Shaping a nanobody against an OmpR family regulator

An aspartate on a helix puts a negative charge beside the largely nonpolar surface where this nanobody is modelled to sit. The target is a DNA-binding OmpR family response regulator from Paracoccaceae. Every structure and binding effect described here comes from computation, not experiment.

Target sequence: MWGSRSISPRSRRGSGLMCAGATAAGATEVGLGALRVDLAGRRVYGPGGEVRLTAREWAVLALLVAARGRVQSRAMLEDALYSFDEEIAGNAVEVYVSRLRGKLGADVIETRRGLGYLVR

Starting nanobody: EVQLQASGGGLVQPGGSLRLSCAASGITSSIFKMSWYRQAPGKQREVVATITDEYLIQYQDSVEGRFTISRDMAKNTVYLQMNSLKPEDTAVYFCNAVIYRGGKEEYWGQGTQVTVSS

Predicted complex (target, then binder):
């Protein structure tokens, strides 16, 4: 990591206030319990360091974190997963949520039956 | 009534740059996803870049590293910065917005022509 820190001082994404060091609400790095989620860098860190995610796992996590506190329906998650892919498995969202729970913790993603998923 | 207004197209030499803008009006709720599509003569419309919420950004392989999608949440506007343009980028570019209000709603802007010509 540049500059001897896990958060690069020159890390910037998009326009607006995220360039101010990525610590504001909606900024580059978001805390979820013991996890740190770097939205701009597309990385997540647990107590033991970086947890590697596939592109599809990242897409699910990133959407849930960006919408933190709001339920994301299965249809919304499918739209995010398959913007460029015309083929989807019938249970793909459930598979990726299960993989994320295995990698990041059983309680990281909450299921709201009949509605979808959220993170707090 | 939701309407999308795309602009910023034009004629440019290879290696040049253009910035497309698409402003959404008539919006009273958050736009879930905004995308740029393009359609060249005789070809099917294809997705170029997508931004879902603020941070999930995806690009077609042929444009990654050259094009940058971004949005201004306060203005409900999506941008496409196109650098290092090539003749194969010539197309009509369309913006698209998806909103979830009790169901999925999808809106399209009129296209803006981008021509890359040596």
């Amino acid at each position: 990591m540049w500059g001897s820190r896990s958060i690069s001082p020159r890390s910037r994404r998009g326009s607006g206030l995220m360039c101010a060091g990525a610590t504001a609400a909606g900024a580059t790095e978001v805390g979820l319990g013991a996890l740190r989620v770097d939205l701009a860098g597309r990385r997540v860190y647990g107590p033991g360091g970086e947890v590697r995610l596939t592109a599809r796992e990242w897409a699910v996590l990133a959407l849930l974190v960006a919408a933190r506190g709001r339920v994301q329906s299965r249809a919304m998650l499918e739209d995010a997963l398959y913007s460029f892919d015309e083929e989807i498995a019938g249970n793909a969202v459930e598979v990726y949520v299960s993989r994320l729970r295995g990698k990041l913790g059983a309680d990281v993603i909450e299921t709201r039956r009949g509605l979808g998923y959220l993170v707090r | 009534e939701v309407q999308l207004q795309a602009s910023g197209g034009g004629l440019v030499q290879p290696g040049g740059s253009l910035r497309l803008s698409c402003a959404a009006s008539g919006i009273t709720s958050s736009i879930f996803k905004m995308s740029w599509y393009r359609q060249a003569p005789g070809k099917q419309r294809e997705v170029v870049a997508t931004i879902t919420d603020e941070y999930l950004i995806q690009y077609q392989d042929s444009v990654e590293g050259r094009f940058t999608i971004s949005r201004d949440m306060a203005k409900n506007t999506v941008y496409l910065q196109m650098n290092s343009l090539k003749p194969e980028d010539t197309a009509v570019y369309f913006c698209n917005a998806v909103i979830y209000r009790g169901g999925k709603e999808e809106y399209w802007g009129q296209g803006t022509q981008v021509t890359v010509s040596s």

Numbering is sequential along each chain, not by an antibody scheme. Initially the binder's Lys33, Tyr100 and Lys104 meet that aspartate, Asp79. Binder Phe32 rests on target Leu63 and Met76, while binder Val47, Gln58 and Gln60 gather around target Phe84. Each step changes the binder, starting from the best design so far.

Step 1. How do histidine in place of Phe32, isoleucine in place of Thr52, arginine in place of Gln58 and phenylalanine in place of Tyr100 change affinity?

Prediction: They probably leave it about unchanged, so the starting design stays. His32 hydrogen-bonds to target Asp79, and Arg58 to the backbone of target Phe84. Losses may offset these gains: the hydrogen bonds of Tyr100 disappear, and the binder shifts, giving up contacts from Lys33, Val47 and Thr50.

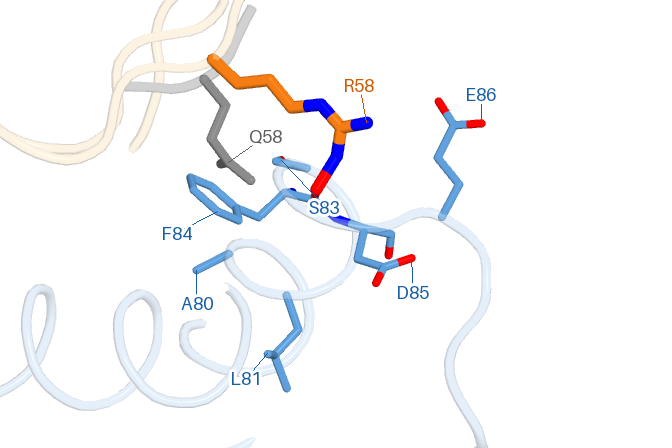
Arginine (orange) in place of Gln58 (gray), with target Ser83, Phe84 and Asp85 (blue). Only one of the repeated predictions is pictured each time, with dashes for its possible hydrogen bonds; the discussion ignores those that don't recur across predictions.

Step 2. Would glutamine in place of Thr52, valine in place of Tyr55, leucine in place of Ile57 and lysine in place of Tyr100 raise or lower binding?

Prediction: Lower it sharply, most likely. No reliable pose emerges. Tyr55 lay against target Leu39 and Tyr100 against target Ala75 and Met76, so losing both rings may remove too much packing surface.

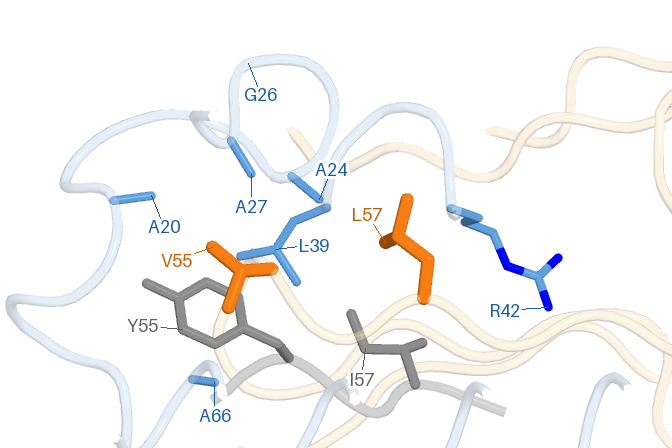
Valine in place of Tyr55 and leucine in place of Ile57, with target Leu39 and Arg42.

Step 3. What is expected from leucine in place of Phe32 and glutamate in place of Asp53?

Prediction: Binding is likely much impaired, and the binder's placement is uncertain. Leucine may cover target Leu63 and Met76 less well than a flat ring, or the longer acid may fit poorly beside target Ala66.

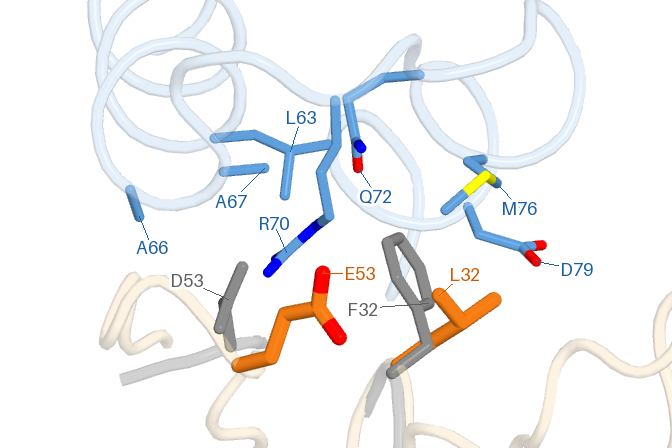
Leucine in place of Phe32 and glutamate in place of Asp53, overlaid on the earlier pose near target Leu63, Ala66 and Met76.

Step 4. How do alanine in place of both Phe32 and Tyr55, histidine in place of Lys33 and serine in place of Thr50 affect affinity?

Prediction: They probably lower it greatly, leaving no dependable pose. The alanines remove rings that covered target Leu39, Leu63 and Met76, plausibly exposing those nonpolar side chains.

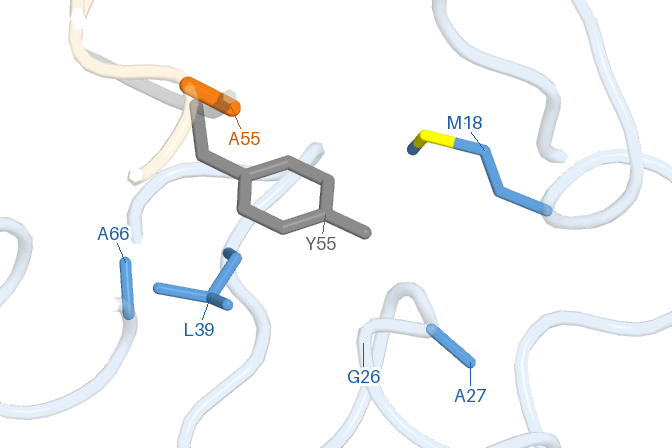
Alanine in place of Tyr55, overlaid on the earlier pose near target Leu39 and Ala66.

Step 5. Would proline in place of both Phe32 and Leu56, with glutamate in place of both Lys33 and Tyr100, raise or lower binding?

Prediction: Most likely lower it severely. With no trustworthy structure, the reasons are inferred: two partners of target Asp79 become acids that could repel it, and the prolines may distort CDR1 and CDR2.

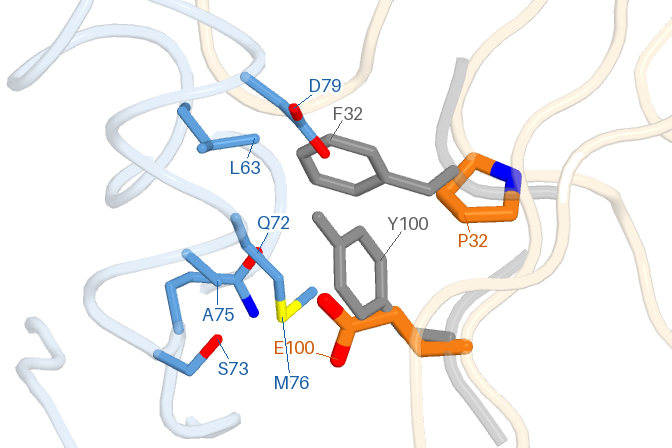
Glutamate in place of Tyr100 and proline in place of Phe32, overlaid on the earlier pose near target Met76 and Asp79.

Step 6. What should follow from methionine in place of Phe32, phenylalanine in place of both Glu54 and Tyr59, and arginine in place of Lys104?

Prediction: Likely far weaker binding, without a settled pose. Positions 54 and 59 hardly met the target, so suspicion falls on the lost ring at 32 or the replaced salt-bridge partner of target Asp79, though neither change is isolated.

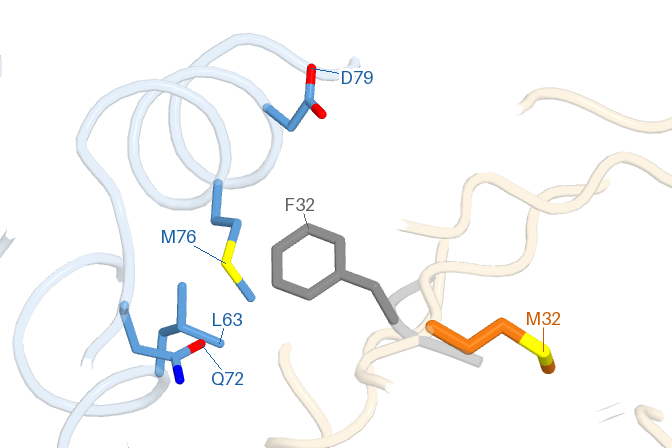
Methionine in place of Phe32, overlaid on the earlier pose near target Leu63 and Met76.

Step 7. How do valine in place of Thr50, phenylalanine in place of Ile57, aspartate in place of Tyr59 and arginine in place of Tyr100 change affinity?

Prediction: They probably reduce it steeply, and the complex cannot be modelled reliably. As in step 2, a positive charge at 100 might seem to suit target Asp79, yet may be a poor substitute for a ring against that helix.

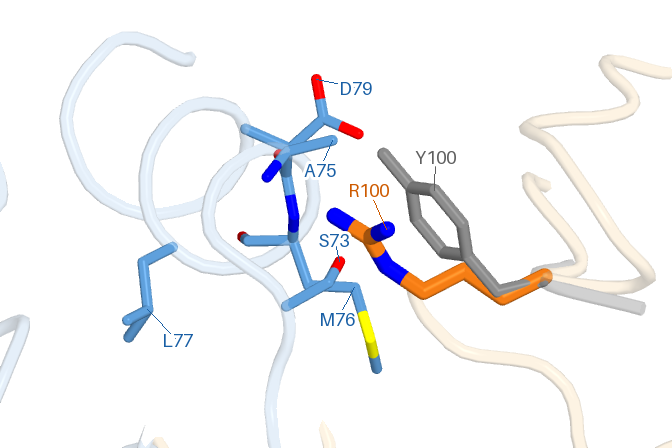
Arginine in place of Tyr100, overlaid on the earlier pose near target Ala75, Met76 and Asp79.

Step 8. Would tryptophan in place of Phe32 raise or lower binding?

Prediction: Lower it, most likely. The larger ring still lies on target Leu63 and Met76, but the binder moves. Its Thr52 and Leu56 settle against target Leu63, while Tyr100 loses its hydrogen bond to target Asp79. Room at 32 appears limited.

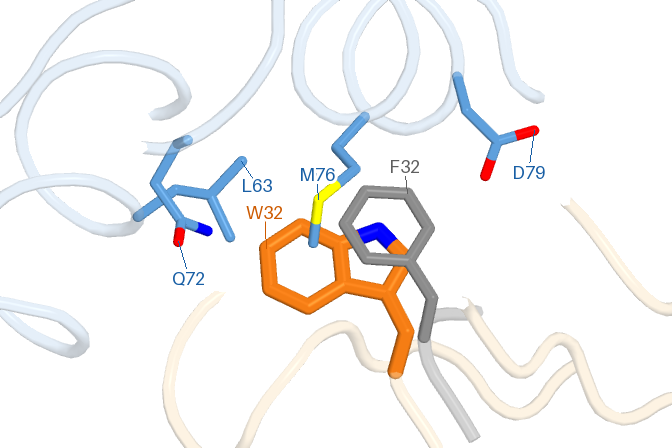
Tryptophan in place of Phe32, with target Leu63, Met76 and Asp79.

Step 9. What is expected from histidine in place of Phe32, arginine in place of Lys33, proline in place of Ile57 and phenylalanine in place of Tyr100?

Prediction: Binding is likely improved over the starting design, and all four changes carry forward. In a shifted pose, His32 keeps the old ring's packing and hydrogen-bonds to target Asp79 and the Met76 backbone. Arg33 forms a salt bridge with that same aspartate. These gains apparently outweigh the lost hydrogen bonds of Tyr100 and the lost backbone bond from position 57 to target Arg42. Step 1 also contained His32 and Phe100, so the combination seems to matter.

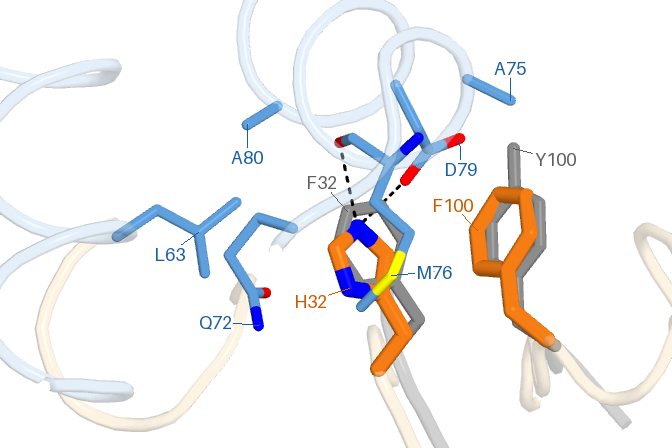
Histidine in place of Phe32 and phenylalanine in place of Tyr100, with target Leu63, Met76 and Asp79.

Step 10. How do aspartate in place of Thr52, phenylalanine in place of both Tyr55 and Tyr59, and tyrosine in place of Pro57 affect affinity?

Prediction: They probably lower it greatly. No convincing pose is found. A charge beside target Ala80 could be costly to bury, and a bulky tyrosine might crowd target Arg42.

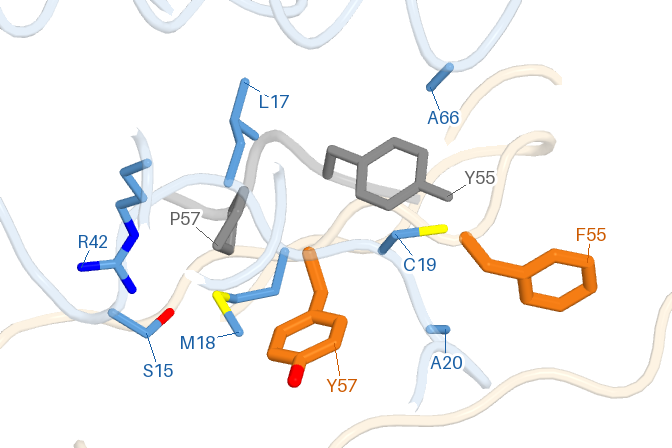
Tyrosine in place of Pro57 and phenylalanine in place of Tyr55, with target Met18, Arg42 and Ala66.

Step 11. Would glycine in place of Asp53 raise or lower binding?

Prediction: Raise it, most likely, and the glycine is kept. This CDR2 aspartate only grazed target Leu63 and Ala66, and glycine makes no lasting contact, so contacts do not explain the gain. Removing a charge near nonpolar surface, or letting the loop relax as the pose shifts, may help.

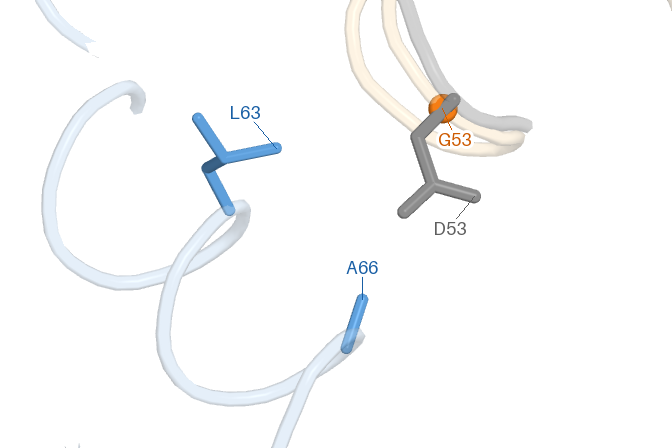
Glycine in place of Asp53, with target Leu63 and Ala66.

Step 12. What should follow from proline in place of Arg33, isoleucine in place of Leu56, phenylalanine in place of Tyr59 and leucine in place of Phe100?

Prediction: Likely much poorer binding, with the pose unresolved. Proline cannot replace the salt bridge to target Asp79, and leucine lacks the ring that covered target Ala75 and Met76. Either loss could contribute.

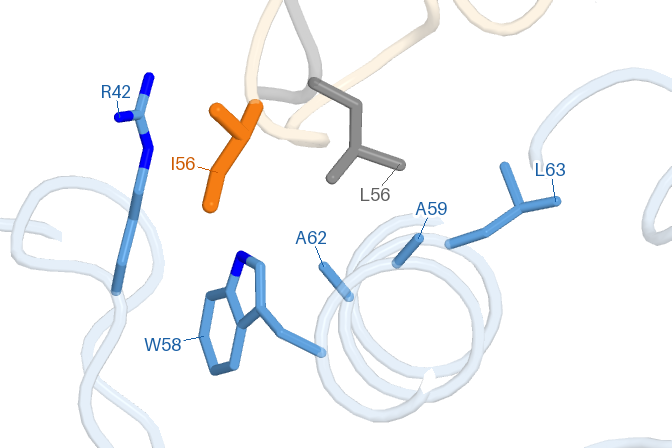
Isoleucine in place of Leu56, overlaid on the earlier pose near target Ala59 and Ala62.

Step 13. How do serine in place of Arg33, isoleucine in place of both Thr50 and Leu56, and proline in place of Phe100 change affinity?

Prediction: They probably cut it sharply, and no clear placement emerges. The same salt bridge and ring are removed. Isoleucine, branching nearer the backbone than leucine, may also fit less well against target Ala59 and Ala62.

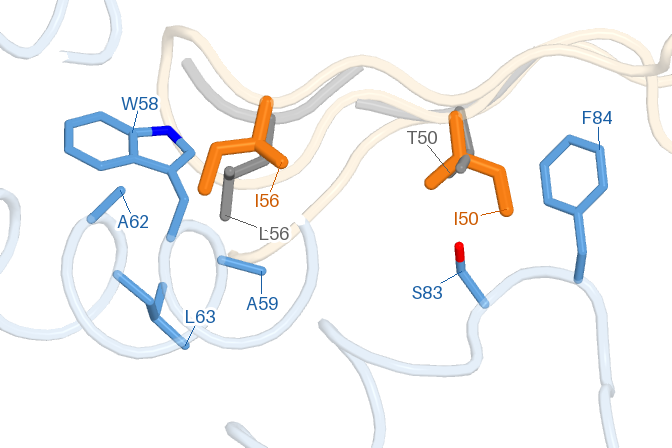
Isoleucine in place of Leu56 and Thr50, overlaid on the earlier pose near target Ala59, Ala62 and Phe84.

Step 14. Would isoleucine in place of Arg33, aspartate in place of Thr52, phenylalanine in place of Tyr59 and tyrosine in place of Lys104 raise or lower binding?

Prediction: Lower it a great deal, most likely. The pose is uncertain, but both salt-bridge partners of target Asp79 vanish while an acid arrives beside neighbouring Ala80, suggesting a charge mismatch.

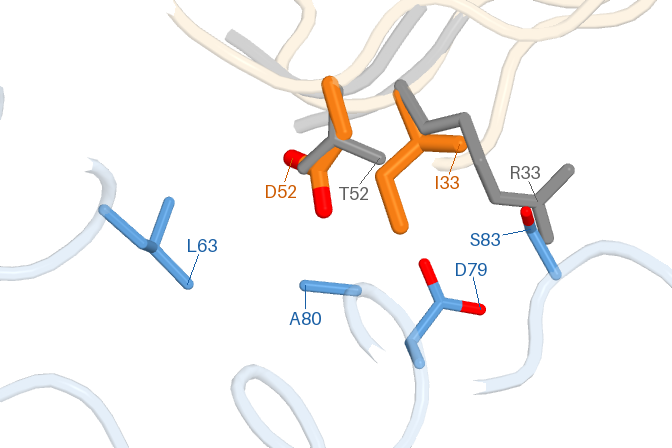
Aspartate in place of Thr52 and isoleucine in place of Arg33, overlaid on the earlier pose near target Asp79 and Ala80.

Step 15. What is expected from threonine in place of His32, asparagine in place of Arg33, tyrosine in place of Thr50 and isoleucine in place of Leu56?

Prediction: Binding is likely badly impaired, with no reliable complex. The shorter CDR1 side chains may fail to reach target Asp79, and tyrosine may be too large beside target Phe84.

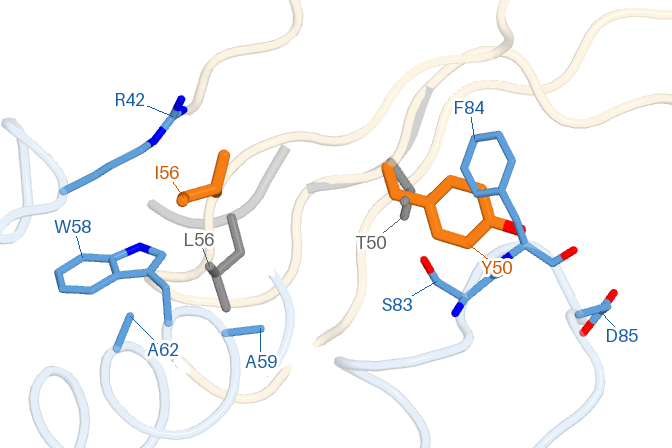
Isoleucine in place of Leu56 and tyrosine in place of Thr50, overlaid on the earlier pose near target Ala59 and Phe84.

Step 16. How do glutamate in place of Ser30 and serine in place of Thr50 affect affinity?

Prediction: They probably raise it, and both are kept. Ser30 had no stable partner, whereas Glu30 forms a salt bridge with target Arg70. Ser50 still touches target Phe84, and target Ser83 trades a hydrogen bond with binder Gln58 for one with Arg33. The new charge pair is a plausible cause, but neither change is tested alone.

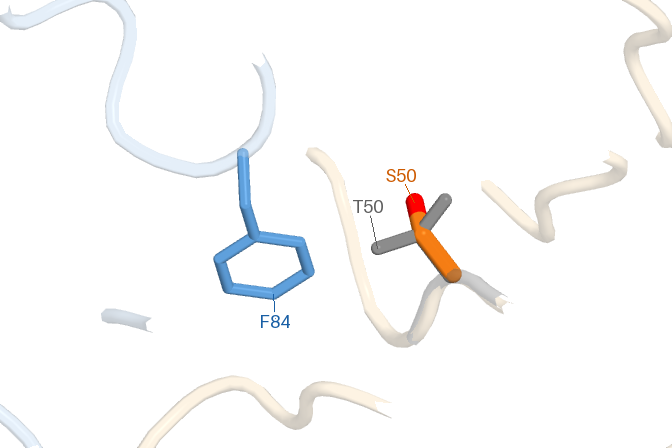
Serine in place of Thr50 beside target Phe84, with the old binder overlaid on the new pose.

Step 17. Would aspartate in place of Gln58 and tyrosine in place of Phe100 raise or lower binding?

Prediction: Most likely lower it sharply, so neither is kept. Tyr100 gains a hydrogen bond to target Asp79, but the binder shifts and His32 loses its own. Arg33 loses its bond to target Ser83, and Ser50 leaves target Phe84, although Asp58 stays against that ring and Gln60 joins it. Tyrosine may compete with histidine, or the new acid may sit poorly near target Asp85 and Glu86.

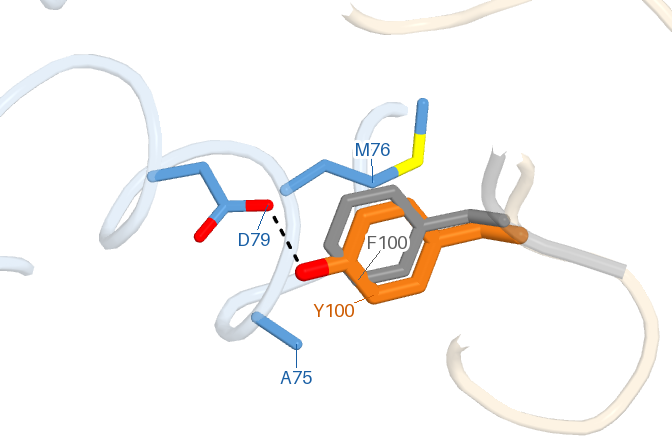
Tyrosine in place of Phe100, with target Ala75, Met76 and Asp79.

The best design overall comes from step 16. It carries Glu30, His32, Arg33, Ser50, Gly53, Pro57 and Phe100, has a confidently modelled interface, and is predicted to bind far better than the start.

Final nanobody: EVQLQASGGGLVQPGGSLRLSCAASGITSEIHRMSWYRQAPGKQREVVASITGEYLPQYQDSVEGRFTISRDMAKNTVYLQMNSLKPEDTAVYFCNAVIFRGGKEEYWGQGTQVTVSS

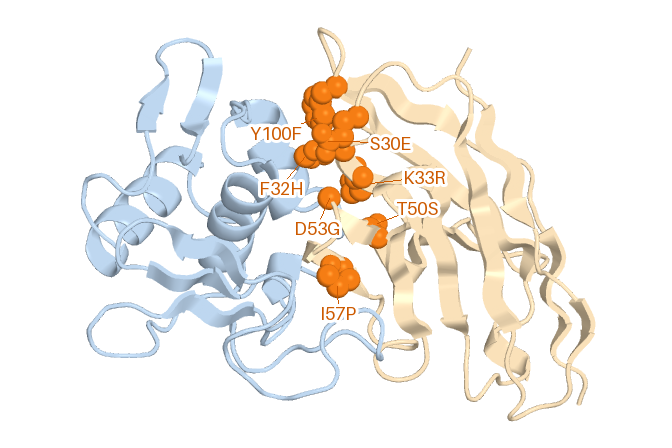
The final complex, with the target pale blue, the binder pale orange and side chains that differ from the start as orange spheres.

What does this target want from a binder? The predictions favor surrounding target Asp79 with a histidine at 32 that both packs and hydrogen-bonds, positive side chains at 33 and 104, and a phenylalanine at 100 that also covers target Ala75 and Met76. The favored design adds an acid at 30 facing target Arg70, and glycine at 53. Its Tyr55 covers target Thr28, Leu39 and Ala66, its Leu56 covers target Ala59, Ala62 and Leu63, and its Val47, small Ser50 and neutral Gln58 meet target Phe84.

The predictions disfavor tryptophan at 32 and prefer glycine to aspartate at 53. Less certainly, because those changes came in groups, they argue against removing the rings at 32, 55 and 100, losing the positive charge at 33, replacing Leu56, enlarging position 50, or putting acids at 52 and 58.